Interviewer: What surface does this nanobody cover on its target, a general stress protein FMN-binding split barrel domain from Agaricomycetes?

Target sequence: MSSTTNKSLDPYTEKAENNTHSPQEKIEGLHEIIKAAGSGMLVTRAADGHLHSRAMAPAGPHGASQVNLIFIANNSSHKFEEIQHDSHVNVSFYDVKTTNWASYAGTARITQDKDLIKKHWSSIISGYFGDLGDGIHKGNEHDPRVSIIEVIPEEIRYWVATSGAVGRTLQVAVGAATGKGAAPGELRTITKEEIQLTQGLLSKA

Starting nanobody: QVQLVESGGGLVQAGGSLRLSCAASGFTSGLGTVYWYRQAPGKEREWVAAIYGFKDRTEYADSVKGRFTISRDNAKNTVYLQMNSLKPEDTAVYYCYVESDGHYWGQGTQVTVSA

Folding the sequences together gives this model.
Amino acid sequence: MSSTTNKSLDPYTEKAENNTHSPQEKIEGLHEIIKAAGSGMLVTRAADGHLHSRAMAPAGPHGASQVNLIFIANNSSHKFEEIQHDSHVNVSFYDVKTTNWASYAGTARITQDKDLIKKHWSSIISGYFGDLGDGIHKGNEHDPRVSIIEVIPEEIRYWVATSGAVGRTLQVAVGAATGKGAAPGELRTITKEEIQLTQGLLSKA
Amino acid sequence: QVQLVESGGGLVQAGGSLRLSCAASGFTSGLGTVYWYRQAPGKEREWVAAIYGFKDRTEYADSVKGRFTISRDNAKNTVYLQMNSLKPEDTAVYYCYVESDGHYWGQGTQVTVSA
Repeated sequence: MSSTTNKSLDPYTEKAENNTHSPQEKIEGLHEIIKAAGSGMLVTRAADGHLHSRAMAPAGPHGASQVNLIFIANNSSHKFEEIQHDSHVNVSFYDVKTTNWASYAGTARITQDKDLIKKHWSSIISGYFGDLGDGIHKGNEHDPRVSIIEVIPEEIRYWVATSGAVGRTLQVAVGAATGKGAAPGELRTITKEEIQLTQGLLSKA
Repeated sequence: QVQLVESGGGLVQAGGSLRLSCAASGFTSGLGTVYWYRQAPGKEREWVAAIYGFKDRTEYADSVKGRFTISRDNAKNTVYLQMNSLKPEDTAVYYCYVESDGHYWGQGTQVTVSA
């Protein structure tokens, strides 16, 4: 017995599961959710075992096949200590208007690479740092507090609703009345293997 | 109750050395990034050095680089500023500062360097 290929799903979830999309098509759907949500919840693990989370706006992905998340953050914050202790993280995105969501399971790495900071910097990020009033820590891309958290996914799952909240309520009601399950959206998984395929192929092109 | 207490200031001849300490209490996590600032009479407060929460990376103002060293002892929750080759221009009140969930300043310690 080794099979984890057989998921125990309720009828609602079973009908929504869809595995016919190409890895690139799934990445494109993921990017739409990230863009629409605007911010994600980064979850880190403290040394005492508790999970802490906070809202963060990703600076990446930028590339059409990129899945890694890029966050620019102040390296004086407690999340840096937590990531140094345990690099396993989750990032989730939720779009309240569509009920679409995405979940990243993976690891984080921290860097102060100046080229990466410059590449991902935008003026909105300066508001997250504040100016310490000393001429050095101004909250610009050269501020020594600026660091990148890169989230490297092991697996990504996400949900794409087929209609708005009113339409989904109607679809569920019809399914209950007819005894046929409804599929108010699609549940997609981007696996570790699919991530490797899209990243490897594109990095060689 | 968050507290930062500087110590180690005093009067010293030019070319001499002093070691400042910043002892912290009441923080529920580690200190993260700790800064030293100084303020001479009639001047604006200026940044001197930082030890960042990420890998204890250190940075220094150009005016003190090579002469001052910031370090920390996490077991004692204390940050140090070793000041060597002191100049009269280093005369100031030295403050430690912690940026975490708030802005926490010590009361300062006077350093006076005589010519």

Designer: Mostly loops, bordered by helix and strand. The binder's CDR1 and CDR2 lie near target Ser76 and Gln84, while its framework Tyr37 and Trp47 cover target Asp134. Numbering is sequential along each chain. Every structure and binding verdict here is computed, not measured.

Interviewer: Is the binder mutant with Gly30 to Asp, Gly53 to Leu, Arg57 to Lys and Glu59 to Leu an upgrade?

Designer: No, a large predicted downgrade, with no reliable placement. CDR2's Arg57 originally hydrogen-bonds to target Gln112, and Glu59 rests against target Pro144. Shortening the arginine or crowding either glycine site could hurt, but these changes can't be separated.

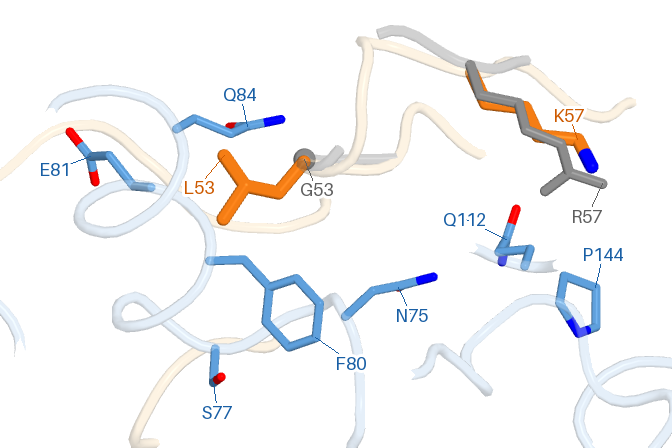
Gly53 to Leu and Arg57 to Lys near target Gln84 and Gln112, with old side chains gray, new ones orange and target residues blue. Throughout, dashed lines are the polar contacts of just the one model drawn; the text counts only contacts that most of the models share.

Interviewer: Claim: Tyr52 to Ser beats the baseline, our best design so far. Agree?

Designer: Disagree; predicted binding is far worse, with no dependable pose. This CDR2 tyrosine hydrogen-bonds to target His137 and lies against Pro144. Serine keeps a hydroxyl but probably lacks the reach and surface.

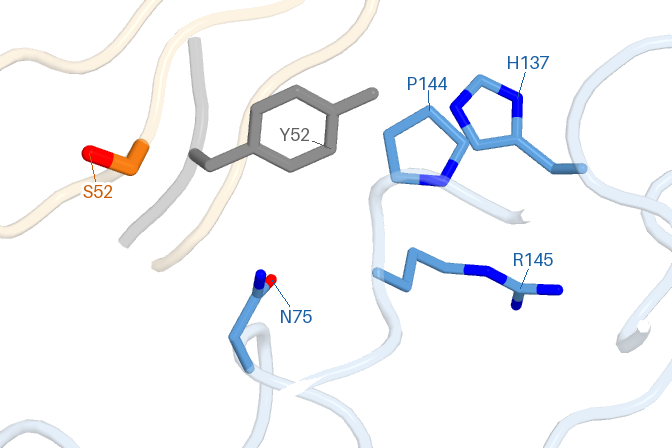
Tyr52 to Ser, overlaid on the baseline pose near target His137 and Pro144.

Interviewer: Which way does binding move with Thr33 to His, Tyr35 to Glu, Tyr52 to His and Gly53 to His?

Designer: Sharply downward in the prediction, and the placement is uncertain. Besides losing Tyr52, this mutant puts a charge where CDR1's Tyr35 covers target Leu132 and His137. Either might contribute.

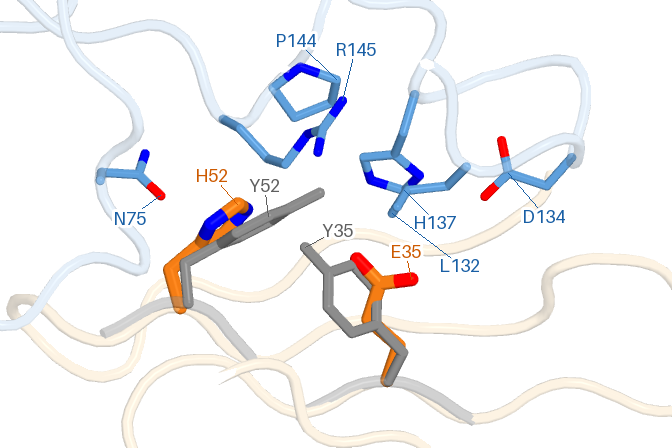
Tyr52 to His and Tyr35 to Glu, overlaid on the baseline pose near target Leu132 and His137.

Interviewer: True or false: Gly32 to Lys, Tyr52 to Arg, Lys55 to Thr and Ser100 to Asp together outperform the baseline.

Designer: False; they're predicted to underperform badly, without a credible complex. Gly32 in CDR1 and Ser100 in CDR3 only graze the target, so losing Tyr52 is a plausible, unproven cause.

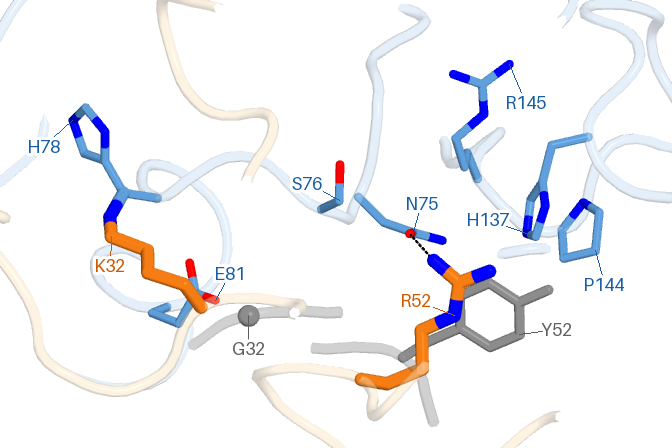
Tyr52 to Arg and Gly32 to Lys near target His137 and Ser76.

Interviewer: Before I order Gly53 to Asn, does it hurt binding?

Designer: No, it's predicted to help, and becomes the baseline. The CDR2 glycine brushes target Asn75 and Gln84. Asparagine also lightly reaches Ser76, Ser77 and Phe80, and binder Glu99 now meets target Ser76. A neutral amide may fill this mostly polar space better.

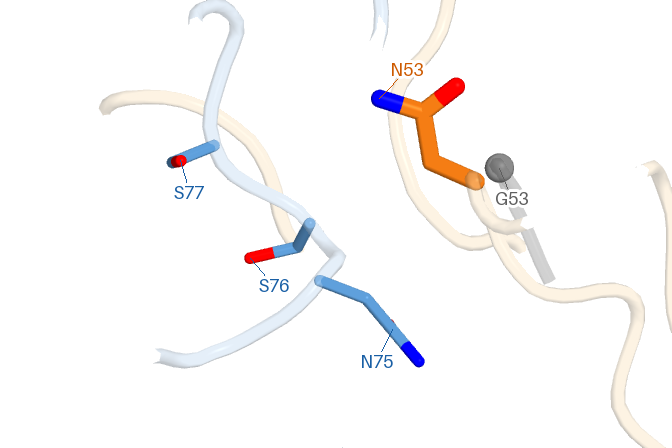
Gly53 to Asn beside target Asn75, Ser76 and Ser77.

Interviewer: Is Ser29 to Tyr, Tyr52 to Phe, Asn53 to Ser and Ser100 to Gly an upgrade?

Designer: No, a steep predicted downgrade, with no trustworthy pose. Phenylalanine keeps the ring but lacks the hydroxyl that bonds to target His137, though the other changes cloud its role.

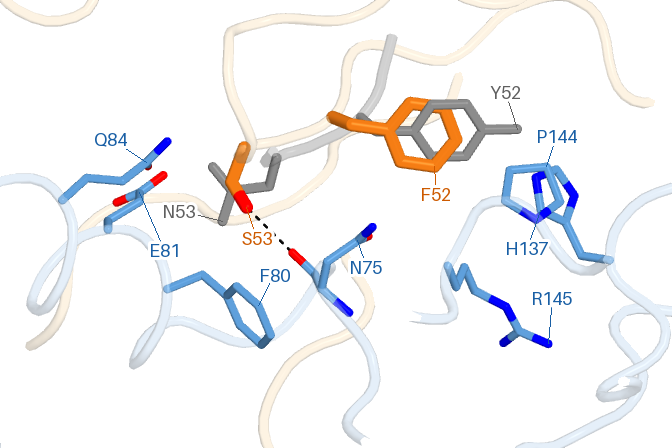
Tyr52 to Phe and Asn53 to Ser near target His137 and Asn75.

Interviewer: Claim: Ser29 to Ile, Thr33 to Ser, Asn53 to Arg and Phe54 to Ala make a better binder. Agree?

Designer: Disagree; it's modelled as far weaker and doesn't dock convincingly. CDR2's Phe54 covers target Asn75, Ile110, Thr111 and Gln112, which alanine could hardly do. Arginine might also crowd position 53.

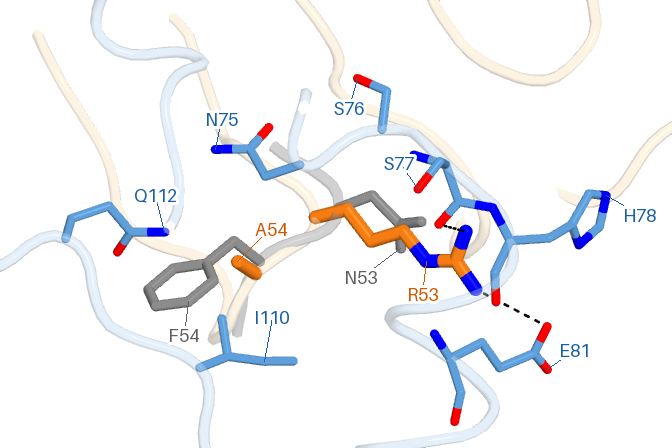
Asn53 to Arg and Phe54 to Ala near target Asn75 and Ile110.

Interviewer: Where does binding go with Asn53 to Ser alone?

Designer: Downward, the prediction says. Serine hydrogen-bonds to target Asn75's backbone, but asparagine's broad, light contact goes, and binder Phe54 loses target Thr111. One new bond apparently doesn't compensate.

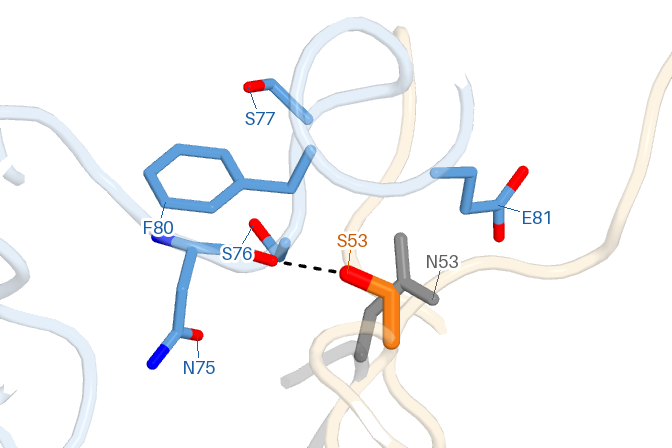
Asn53 to Ser beside target Asn75 and Ser77.

Interviewer: True or false: Thr33 to Asn outperforms the baseline.

Designer: True, as predicted, so it's carried forward. The CDR1 threonine only skims target Asn75 and Ser76. Asparagine nestles against both and hydrogen-bonds to Asn75, so its longer polar side chain seems to suit this loop.

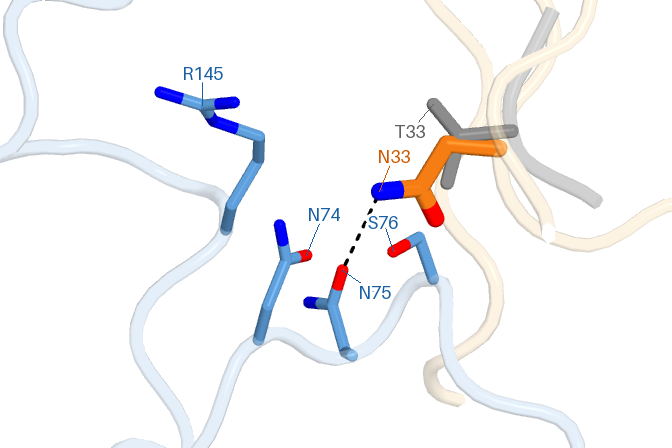
Thr33 to Asn beside target Asn75 and Ser76.

Interviewer: Would ordering Tyr52 to Asn cost me binding?

Designer: Yes, predicted binding suffers greatly, and no firm pose emerges. The tyrosine now lies against target His137, Pro144 and Arg145. Like serine, asparagine is probably too small to span them.

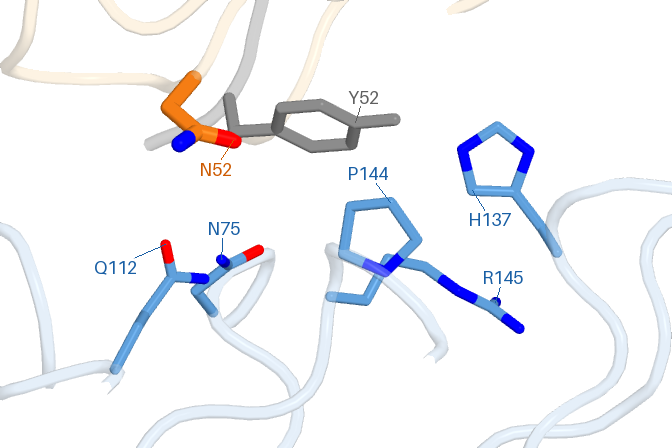
Tyr52 to Asn, overlaid on the baseline pose near target His137, Pro144 and Arg145.

Interviewer: Is Asn53 to Asp an upgrade?

Designer: No, a large predicted downgrade. In the current baseline, Asn53 hydrogen-bonds to the backbone of target Asn75 and Ser77 and touches Glu81. Aspartate can't donate those bonds and brings negative charge near Glu81, probably repelling it. Binder Arg57 and Glu59 gain contacts with target Pro144, but Tyr52 stops resting against His137.

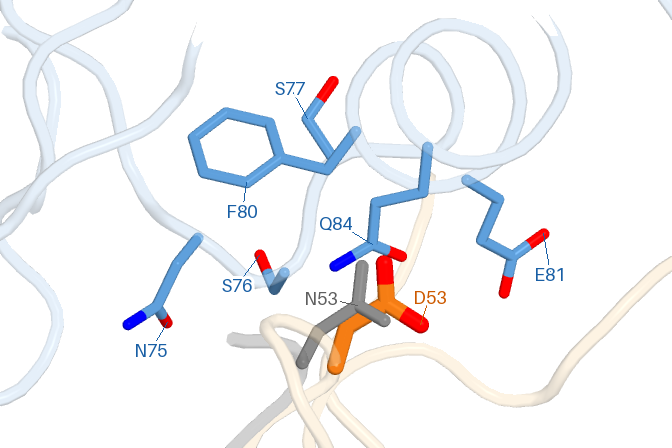
Asn53 to Asp near target Ser77 and Glu81.

Interviewer: Claim: Asn33 to Thr, Tyr35 to Gln, Tyr52 to Thr and Ser100 to His improve binding. Agree?

Designer: Disagree; the prediction is far worse, with no settled placement. This removes the amide that bonds to target Asn75 and both rings flanking target His137, so several losses may add up.

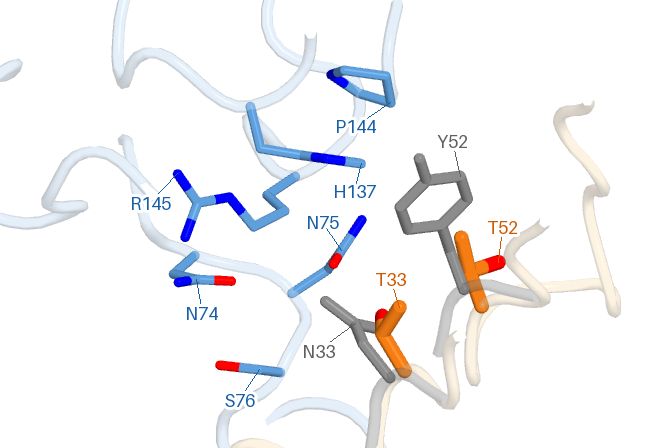
Tyr52 to Thr and Asn33 to Thr, overlaid on the baseline pose near target His137 and Asn75.

Interviewer: Which way does binding move with Ser29 to Arg, Gly32 to Tyr, Tyr52 to Trp and Tyr97 to Arg?

Designer: Far downward in the model, leaving the pose unresolved. Tryptophan lacks tyrosine's hydroxyl, and arginine may suit target Leu132 less than CDR3's Tyr97 ring does. Neither is tested alone.

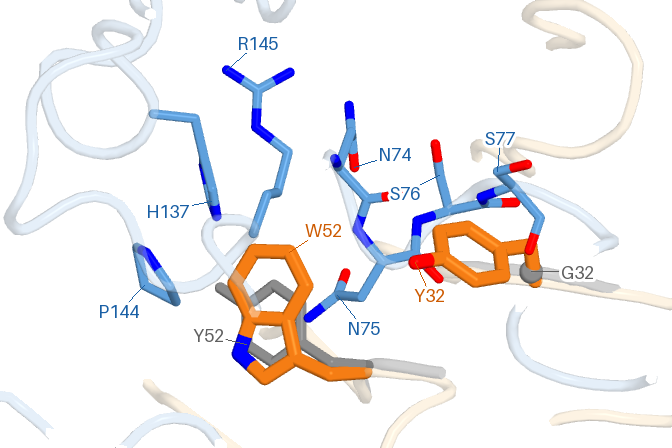
Tyr52 to Trp and Gly32 to Tyr, overlaid on the baseline pose near target His137 and Ser76.

Interviewer: True or false: Lys55 to Leu outperforms the baseline.

Designer: False; they're predicted to roughly tie, so the baseline stays. The CDR2 lysine grazes target Gln84. Leucine's backbone hydrogen-bonds to it, but binder Asn53 loses its bond to target Asn75, perhaps cancelling the gain.

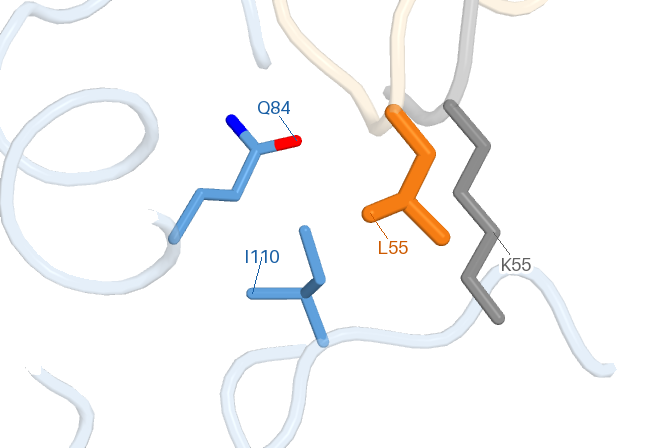
Lys55 to Leu near target Gln84 and Ile110.

Interviewer: Before I order Ser29 to Tyr, Tyr52 to Phe, Tyr97 to Glu and Asp101 to Gln together, do they hurt?

Designer: Yes, predicted binding suffers heavily, with no believable complex. CDR1's Ser29 and CDR3's Asp101 both touch target His78 in the baseline. The mutant alters them, removes Tyr52's hydroxyl and places charge by target Leu132, so the cause is unclear.

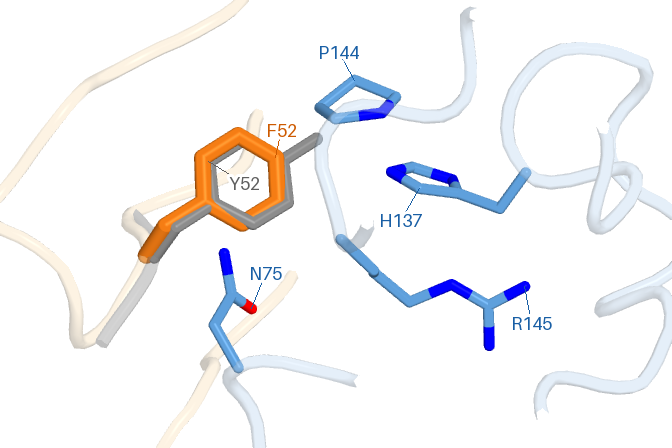
Tyr52 to Phe, overlaid on the baseline pose near target His137 and Pro144.

Interviewer: Is Leu31 to Met, Lys55 to Leu, Glu59 to Asp and Ser100 to Thr an upgrade?

Designer: Yes, a predicted upgrade, and all four are kept. Leu55 bonds through its backbone to target Gln84 and now also leans against Gln84 and hydrophobic Ile110. Thr100 hydrogen-bonds to target His78, which serine only brushed. Met31 grazes target Glu81 as leucine did, and Asp59 gains slight contact with Pro144. Binder Phe54 reaches target Ser147, while Asn53 loses its Asn75 bond. Leu55 alone ties, so its companions probably matter, but none is isolated.

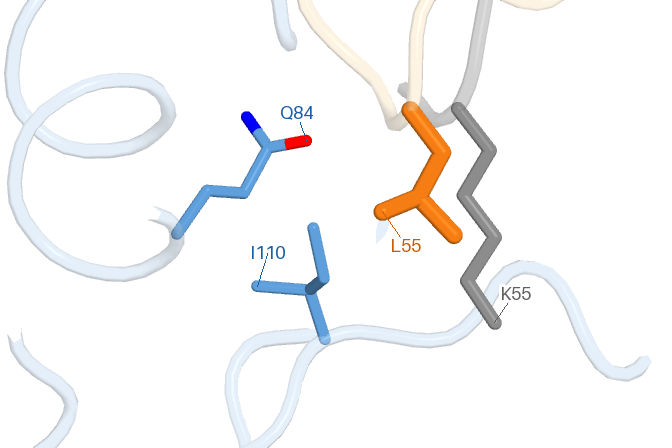
Lys55 to Leu beside target Gln84 and Ile110.

Interviewer: Which design is best overall?

Designer: That one, predicted to bind far better than the start, with a confidently modelled interface.

Final nanobody: QVQLVESGGGLVQAGGSLRLSCAASGFTSGMGNVYWYRQAPGKEREWVAAIYNFLDRTDYADSVKGRFTISRDNAKNTVYLQMNSLKPEDTAVYYCYVETDGHYWGQGTQVTVSA

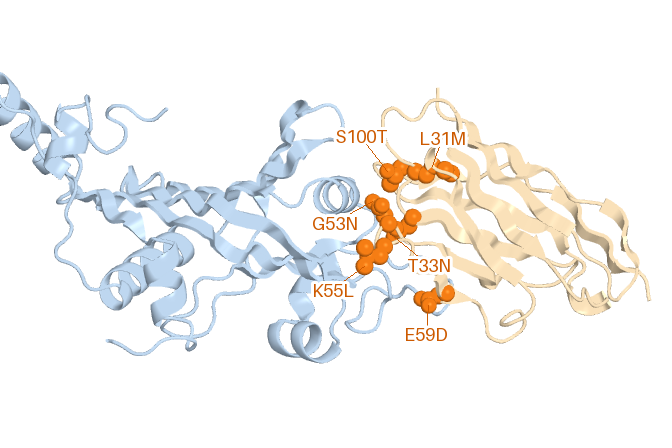
The final complex, target pale blue and binder pale orange, with side chains that differ from the start as orange spheres.

Interviewer: So what does this target want?

Designer: The predictions favor tyrosine at binder position 52, against target His137, Pro144 and Arg145. Every mutant replacing it fares far worse, though only serine and asparagine are tried alone. They also favor neutral amides at 33 and 53, bonding to the target loop from Asn75 to Ser77.

The best model keeps aromatic Tyr35 and Tyr97 on target Leu132, Tyr37 and Trp47 on target Asp134, and Phe54 on target Ile110. Binder Arg57 bonds to target Gln112, and Glu99 forms a salt bridge with target Arg145. These appear to carry the interface, although none is changed alone. Leu55 and Thr100 are supported only as part of a combination.

The predictions argue against shrinking position 52 or 53, and against negative charge at 53, beside target Glu81.